Interviewer: The target is a peptidylprolyl isomerase from Prochlorococcus, or possibly one domain of it, and the binder is a nanobody.

The target sequence is: MTKAGLKVKINALPDNHISIELEVPAARCKSSYDAALSRLGSAIRLPGFRPGKIPKQVIIQQIGIARIKAAALEKLIDMTWKEAIVQESIEPISEAQLKEELQTLVDRFSPDRSVTFTLEAEVAAANKQEEE

The starting nanobody is: EVQLVESGGGLVQPGGSLRLSCAASGYTSNLVMTGWYRQAPGKGREFVAAIYYVEGTKYADSVKGRFTISRDNSKNTVYLQMNSLRAEDTAVYYCAARTLFNRDKLYWGQGTQVTVSS

The predicted pose of the binder on its target:
Amino acid sequence: MTKAGLKVKINALPDNHISIELEVPAARCKSSYDAALSRLGSAIRLPGFRPGKIPKQVIIQQIGIARIKAAALEKLIDMTWKEAIVQESIEPISEAQLKEELQTLVDRFSPDRSVTFTLEAEVAAANKQEEE
Amino acid sequence: EVQLVESGGGLVQPGGSLRLSCAASGYTSNLVMTGWYRQAPGKGREFVAAIYYVEGTKYADSVKGRFTISRDNSKNTVYLQMNSLRAEDTAVYYCAARTLFNRDKLYWGQGTQVTVSS
Repeated sequence: MTKAGLKVKINALPDNHISIELEVPAARCKSSYDAALSRLGSAIRLPGFRPGKIPKQVIIQQIGIARIKAAALEKLIDMTWKEAIVQESIEPISEAQLKEELQTLVDRFSPDRSVTFTLEAEVAAANKQEEE
Repeated sequence: EVQLVESGGGLVQPGGSLRLSCAASGYTSNLVMTGWYRQAPGKGREFVAAIYYVEGTKYADSVKGRFTISRDNSKNTVYLQMNSLRAEDTAVYYCAARTLFNRDKLYWGQGTQVTVSS
């Protein structure tokens, strides 16, 4: 169910595949956005500003909100997949596949609300982790 | 998982141009970076250019102004336009990609030979 604020819904699919729906709470989306802003901002070099001393609004103007959202979301997807497989004792034998288009998720991502996305993976048949 | 297939290599005279292609298949919705590395005989593999979904394009200093990386509308094919080629650009050129879930791992194509010789 919920662990560290991550909600996980798993559905069994044919051929030893599972569908994993993840809902990441707004607080984590906010944290990831702020971390992405900081990471991307630390790489900017602008005349008139010392490295690492560039105001947030200038960073946002230089990089663009869409790129910050993309960086935040990419990190979240990777991190929460890794958490989910531990939490649910899943043994994937393939790389997970994002079912949504990444750009669509980036467009709707917000640091002020949760995000939901769906992954699909093939799992080992031995323990039948695909169910319910 | 993604598979990468390069094409477009060949023999060209100094000052000439070539366009390399890298076609991706498989879980291409997972891609976050596609780029090019090259390896000359007896040397290590070196970075040439990459296109990142988030950070845009990046180039090695040795190719800036001469090479241009781009991506088609489908986002399944990445191109490397190589202009003003020099003998030192002779190498096997490898397409490389990184995905959402294996961010520390590069997927590699099999390579395409580029030879710059008069």

Where do they meet?

Designer: The target's site combines a helical face, running from Ala66 to Trp81, with a loop from Ser94 to Glu101 and the helix just after it. Numbering is sequential along each chain, with no antibody scheme. All structures and binding outcomes here are computed predictions, not experimental measurements.

Interviewer: What happens with Y27L in CDR1 and L100K in CDR3?

Designer: Predicted binding is greatly reduced, so the starting design remains the incumbent, the best so far, on which each variant is built. In it, the binder's Tyr27 rests against the target's Gln97, and Leu100 against the target's Glu74 and Leu98. The variant cannot be placed reliably on the target. Losing the ring or putting a charge beside Leu98 could be responsible.

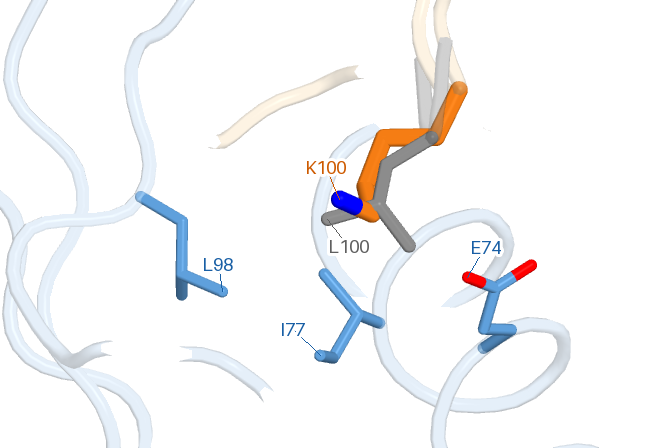
L100K beside the target's Glu74, Ile77 and Leu98, with the old side chain gray, the new one orange and target residues blue. The close-ups each come from a single predicted structure, whose polar contacts are dashed; the description keeps to bonds found in a majority of the models.

Interviewer: And V54I, in CDR2?

Designer: Predicted binding is essentially unchanged, and the incumbent stays. Valine touches the target's Ala70, while isoleucine, one carbon larger, also reaches Gln103 and Val106. That wider contact brings no clear benefit here.

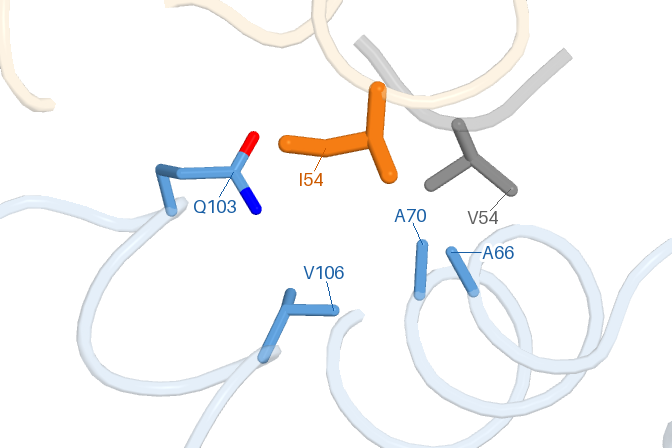
V54I with the target's Ala66, Ala70, Gln103 and Val106, the old binder laid onto the new pose.

Interviewer: What about S29N, in CDR1?

Designer: Predicted affinity rises, and this variant becomes the incumbent. Serine hydrogen-bonds to the backbone of the target's Leu98. Asparagine bonds to the backbone of Leu98, Lys99 and Glu100, and nestles against that loop as far as Glu101. Its longer amide, both donor and acceptor, probably suits the exposed backbone. The binder's Tyr53 also gains contact with the target's Leu102.

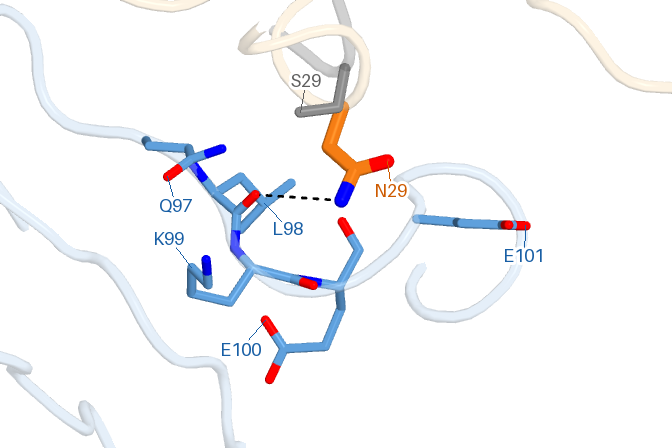
S29N along the target's loop from Gln97 to Glu101.

Interviewer: How do N30H in CDR1 and Y53G in CDR2 fare together?

Designer: The variant is expected to be a much weaker binder and is dropped. In the incumbent, Asn30 hydrogen-bonds to the target's backbone at Ala96 and Leu98, and Tyr53 lies against the target's Leu102 and Gln103. No dependable arrangement emerges after the swaps. Histidine may fit the loop poorly, and glycine removes a whole side chain, but their effects cannot be separated.

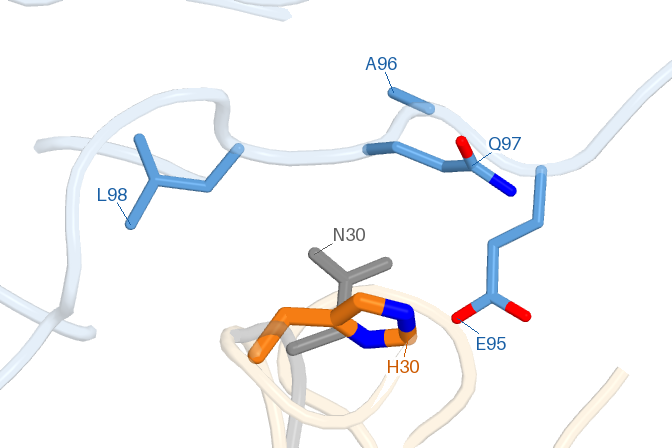
N30H near the target's Glu95, Ala96, Gln97 and Leu98.

Interviewer: Back in CDR3, what does L100V do?

Designer: It improves predicted binding and is carried forward with Asn29. Leucine and valine both touch the target's Glu74 and Ile77, so the contacts don't explain the gain. A compact, branched side chain may simply sit more comfortably against that helix.

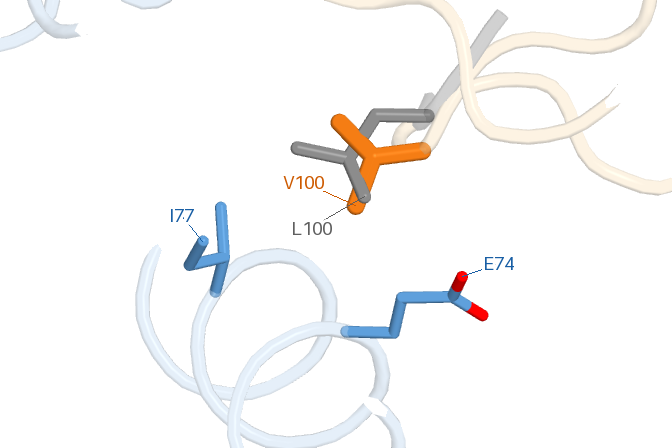
L100V against the target's Glu74 and Ile77.

Interviewer: And V32I, in CDR1?

Designer: Predicted affinity holds about level, so valine stays. Either side chain leans on the target's Glu74, and the extra carbon finds no new partner. Elsewhere, the binder's Arg103 picks up contact with the target's Asp78.

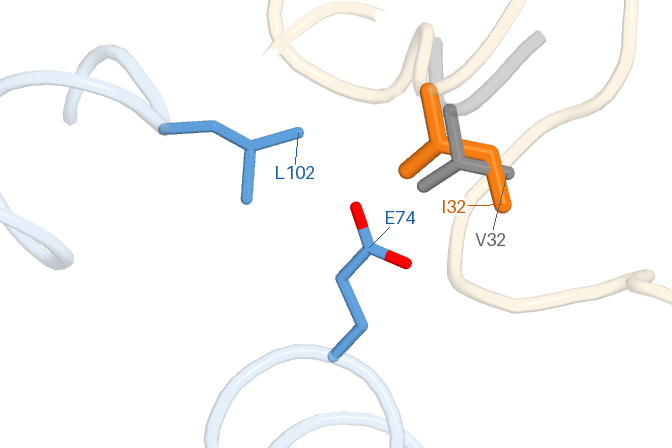
V32I with the target's Glu74 and Leu102.

Interviewer: Suppose V54I comes with K58E, both in CDR2?

Designer: Predicted binding is improved, and both swaps enter the incumbent. Val54 touches the target's Ala70 and Ala71, with a backbone hydrogen bond to Arg67. Ile54 instead spans two target helices, meeting Ala66 and Ala70 on one and Leu102, Gln103 and Val106 on the other. The binder's Arg103 also gains contact with the target's Asp78. Position 58 has no lasting target contact as either residue. The broader nonpolar fit looks helpful, but V54I alone is neutral in the starting design, so neither swap can take sole credit.

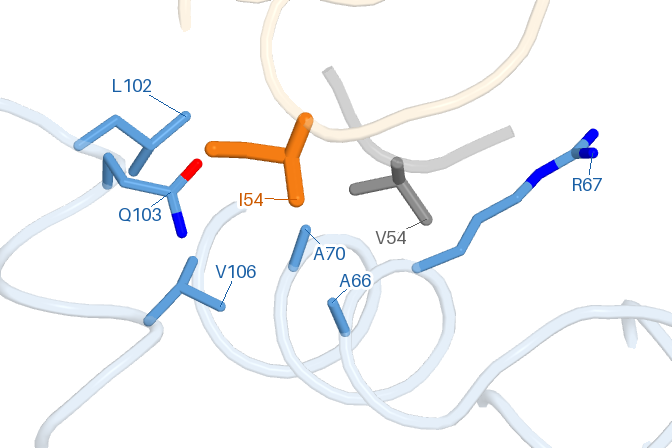
V54I among the target's Ala66, Arg67, Ala70, Leu102, Gln103 and Val106, the old binder laid onto the new pose.

Interviewer: What does V32I do on this incumbent?

Designer: Again predicted binding is about the same, and the swap is left out. Isoleucine meets the target's Glu74 just as valine does.

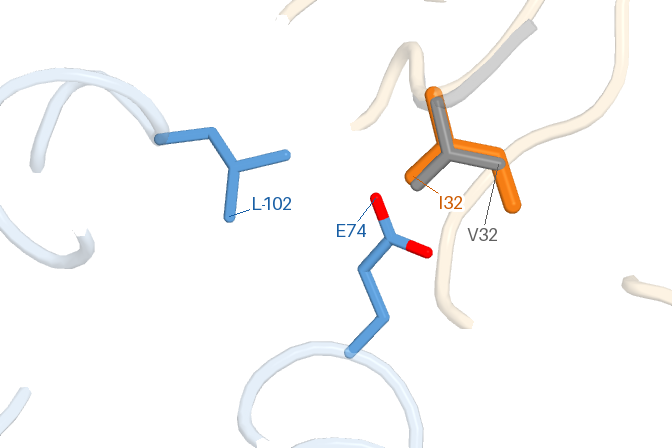
V32I beside the target's Glu74 and Leu102.

Interviewer: And V32I together with G56D in CDR2?

Designer: There is no real change in predicted affinity, so neither is kept. Ile32 still meets the target's Glu74, and Asp56 grazes the target's Arg67, where glycine has no steady partner. The binder's Tyr53 gains a hydrogen bond to Glu74 and contact with the target's Leu102. However, Asn29 loses its bond to the target's Glu100, and Ile54 loses the target's Ala66 and Leu102. These shifts may cancel.

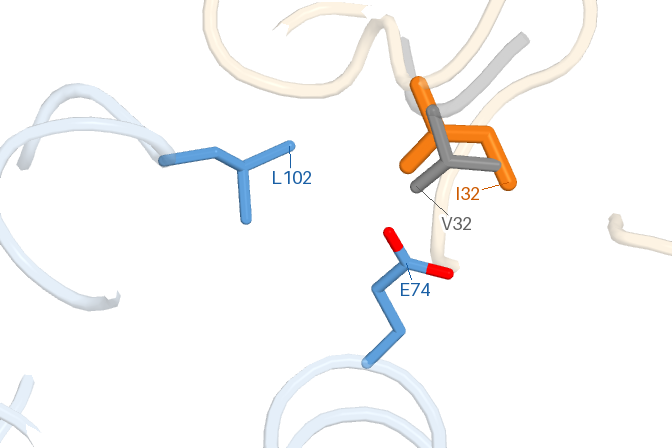
V32I, from the paired swaps, with the target's Glu74 and Leu102.

Interviewer: What about F101Y and R103H, both in CDR3?

Designer: Predicted affinity falls sharply, and the incumbent stands. The binder's Phe101 sits among the target's Ile77, Trp81, Glu95, Ala96 and Leu119, whereas tyrosine keeps only Glu95 and Ala96. Its hydroxyl may be unwelcome in that largely nonpolar pocket. His103 contacts the target's Lys75 and Asp78 but lacks arginine's salt bridge to Glu74, which the binder's Arg98 takes up. Asn29 also loses part of its hold on the target loop. Either swap could contribute.

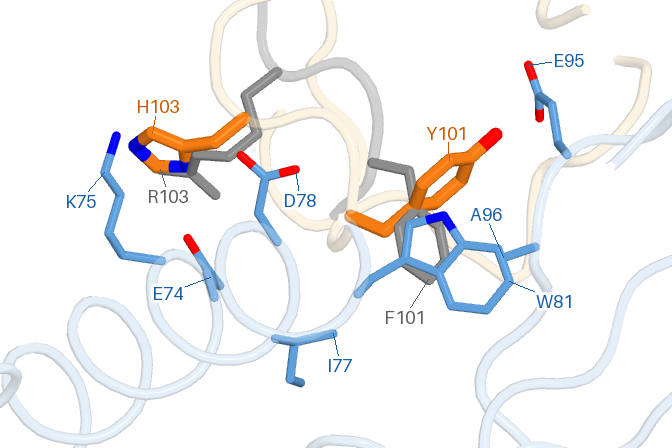
F101Y and R103H with the target's Glu74, Lys75, Ile77, Asp78, Trp81, Glu95 and Ala96.

Interviewer: And if F101Y is paired with Y27G in CDR1?

Designer: A far weaker binder is expected, so both are discarded. Gly27 only brushes the target's Gln97, where tyrosine covers Ala96 and Gln97. Tyr101 hydrogen-bonds to the target's Glu95 and Ala96 backbone, yet again loses Ile77, Trp81 and Leu119. The binder's Asn29 loses backbone bonds too. This suggests that new polar bonds cannot replace a buried ring, though no variant isolates F101Y.

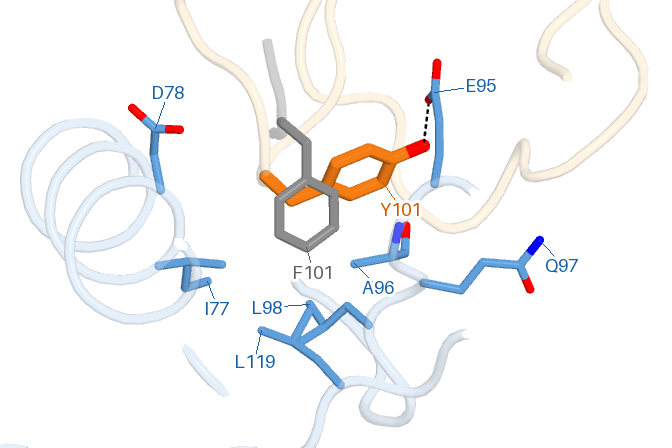
F101Y among the target's Ile77, Asp78, Leu119 and loop residues Glu95 to Leu98.

Interviewer: What does G56D do alone?

Designer: It leaves predicted binding about where it is, and glycine stays. Aspartate adds a salt bridge to the target's Arg67, with the same gains at the binder's Tyr53 and losses at Asn29 and Ile54 as when paired with V32I. The bridge may only offset what is given up.

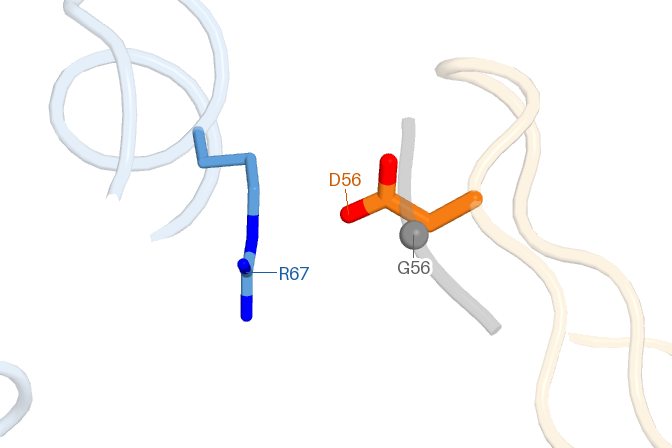
G56D next to the target's Arg67.

Interviewer: And its CDR2 neighbour, with E55D?

Designer: Predicted affinity hardly moves, so the incumbent keeps Glu55. Glutamate rests on the target's Ala66, while the shorter aspartate only skims Ile63 and Arg67. The binder's Asn30 also loses its hydrogen bond to the target's Glu95, apparently at little cost.

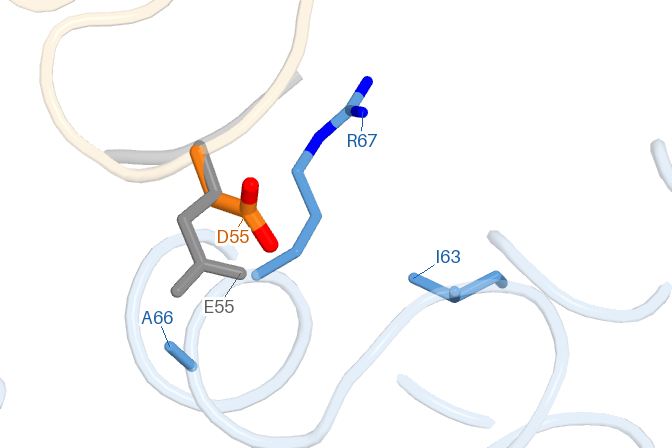
E55D near the target's Ile63, Ala66 and Arg67.

Interviewer: How about N30Q in CDR1 with E55R in CDR2?

Designer: Predicted binding is much reduced, and the pair is rejected. Gln30 retains the bonds to the target's Ala96 and Leu98 backbone but loses the one to Glu95. Arg55 gives up the target's Ala66 and finds no stable partner. The binder's Asn29 also shifts, losing its bond to the target's Glu100 and gaining one to Leu102. The longer amide may displace CDR1, or arginine may be repelled by the target's Arg67.

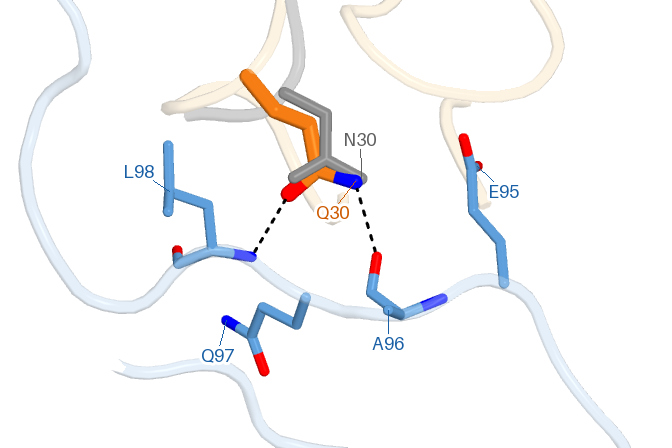
N30Q beside the target's loop from Glu95 to Leu98.

Interviewer: What about N30G with Y53L?

Designer: Predicted affinity falls steeply, leaving the incumbent in place. Gly30 loses asparagine's hydrogen bonds to the target's Glu95, Ala96 and Leu98. Leu53 settles against the target's Leu102 and Gln103, where tyrosine now only grazes Gln103, and the binder's Tyr27 and Asn29 rearrange their contacts. Losing the amide is a plausible cause, although every swap at position 30 comes with a second change.

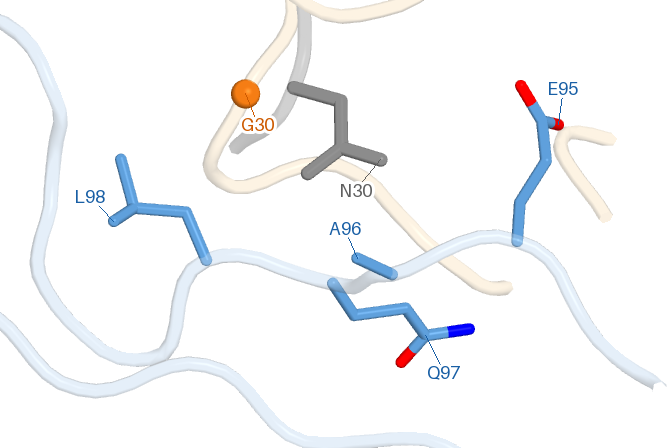
N30G with the target's Glu95, Ala96, Gln97 and Leu98.

Interviewer: In CDR3, what happens with T99R?

Designer: This is expected to be a weaker binder, so threonine stays. Its hydrogen bond to the target's Glu95 becomes a salt bridge with arginine. Despite some gains elsewhere, the binder's Tyr27 loses the target's Ala96, and Asn29 loses its close fit to Leu98 and its bond to Lys99 in the target loop. Arginine's bulk may disturb CDR1 more than its charge helps.

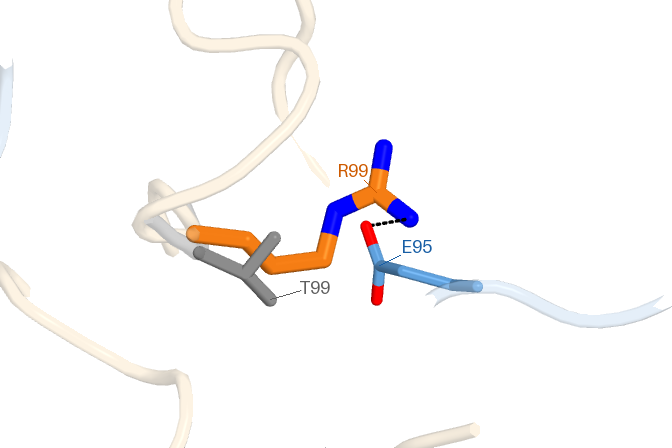
T99R facing the target's Glu95.

Interviewer: And V100I, next to it?

Designer: Predicted binding is effectively unchanged, and valine is retained. Isoleucine keeps the target's Ile77 and trades Glu74 for Asp78. The binder's Phe101 also gains Asp78, while Asn29 loses the target's Glu101. Both side chains branch close to the backbone, which may suit this spot better than leucine's shape.

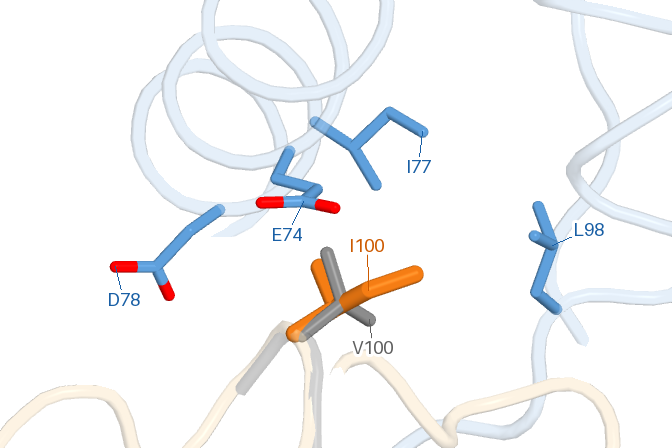
V100I with the target's Glu74, Ile77, Asp78 and Leu98.

Interviewer: Which design is best overall?

Designer: The incumbent carrying S29N, V54I, K58E and L100V. It is expected to be a much stronger binder than the start, and its interface is modelled with confidence.

Its sequence is: EVQLVESGGGLVQPGGSLRLSCAASGYTNNLVMTGWYRQAPGKGREFVAAIYYIEGTEYADSVKGRFTISRDNSKNTVYLQMNSLRAEDTAVYYCAARTVFNRDKLYWGQGTQVTVSS

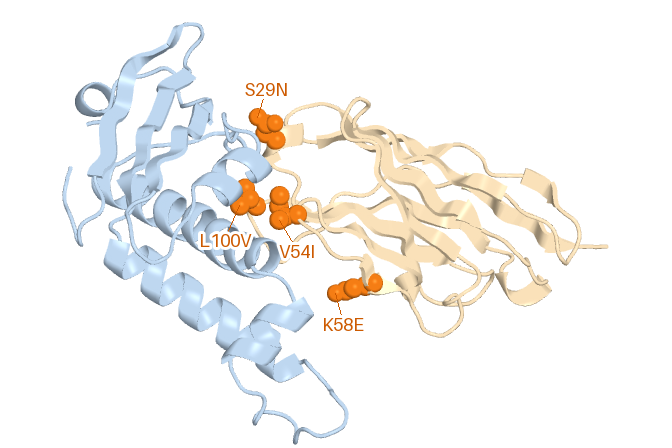
The final complex, with the target pale blue, the binder pale orange and side chains that differ from the start as orange spheres.

Interviewer: So what does this target want from a binder?

Designer: The predictions favor short amides at binder positions 29 and 30 to hydrogen-bond with the target's loop backbone, with Tyr27 alongside. In CDR3, they favor phenylalanine at 101 for the target's Ile77, Trp81 and Leu119 pocket, and valine or isoleucine at 100. The binder's Thr99 and Tyr107 supply hydrogen bonds to the target's Glu95, and its Arg103 pairs with the target's Glu74. In CDR2, they favor Ile54 spanning the two helices, in company with Glu58. Positions 32, 55 and 56 tolerate the modest swaps tried without benefiting.

They disfavor bulky arginine at 99 and, on the evidence of paired swaps only, replacing Asn30, shrinking Tyr27, putting lysine at 100 or adding a hydroxyl at 101. Overall, the predictions favor keeping the loop bonds and the buried ring together over adding salt bridges that disturb them.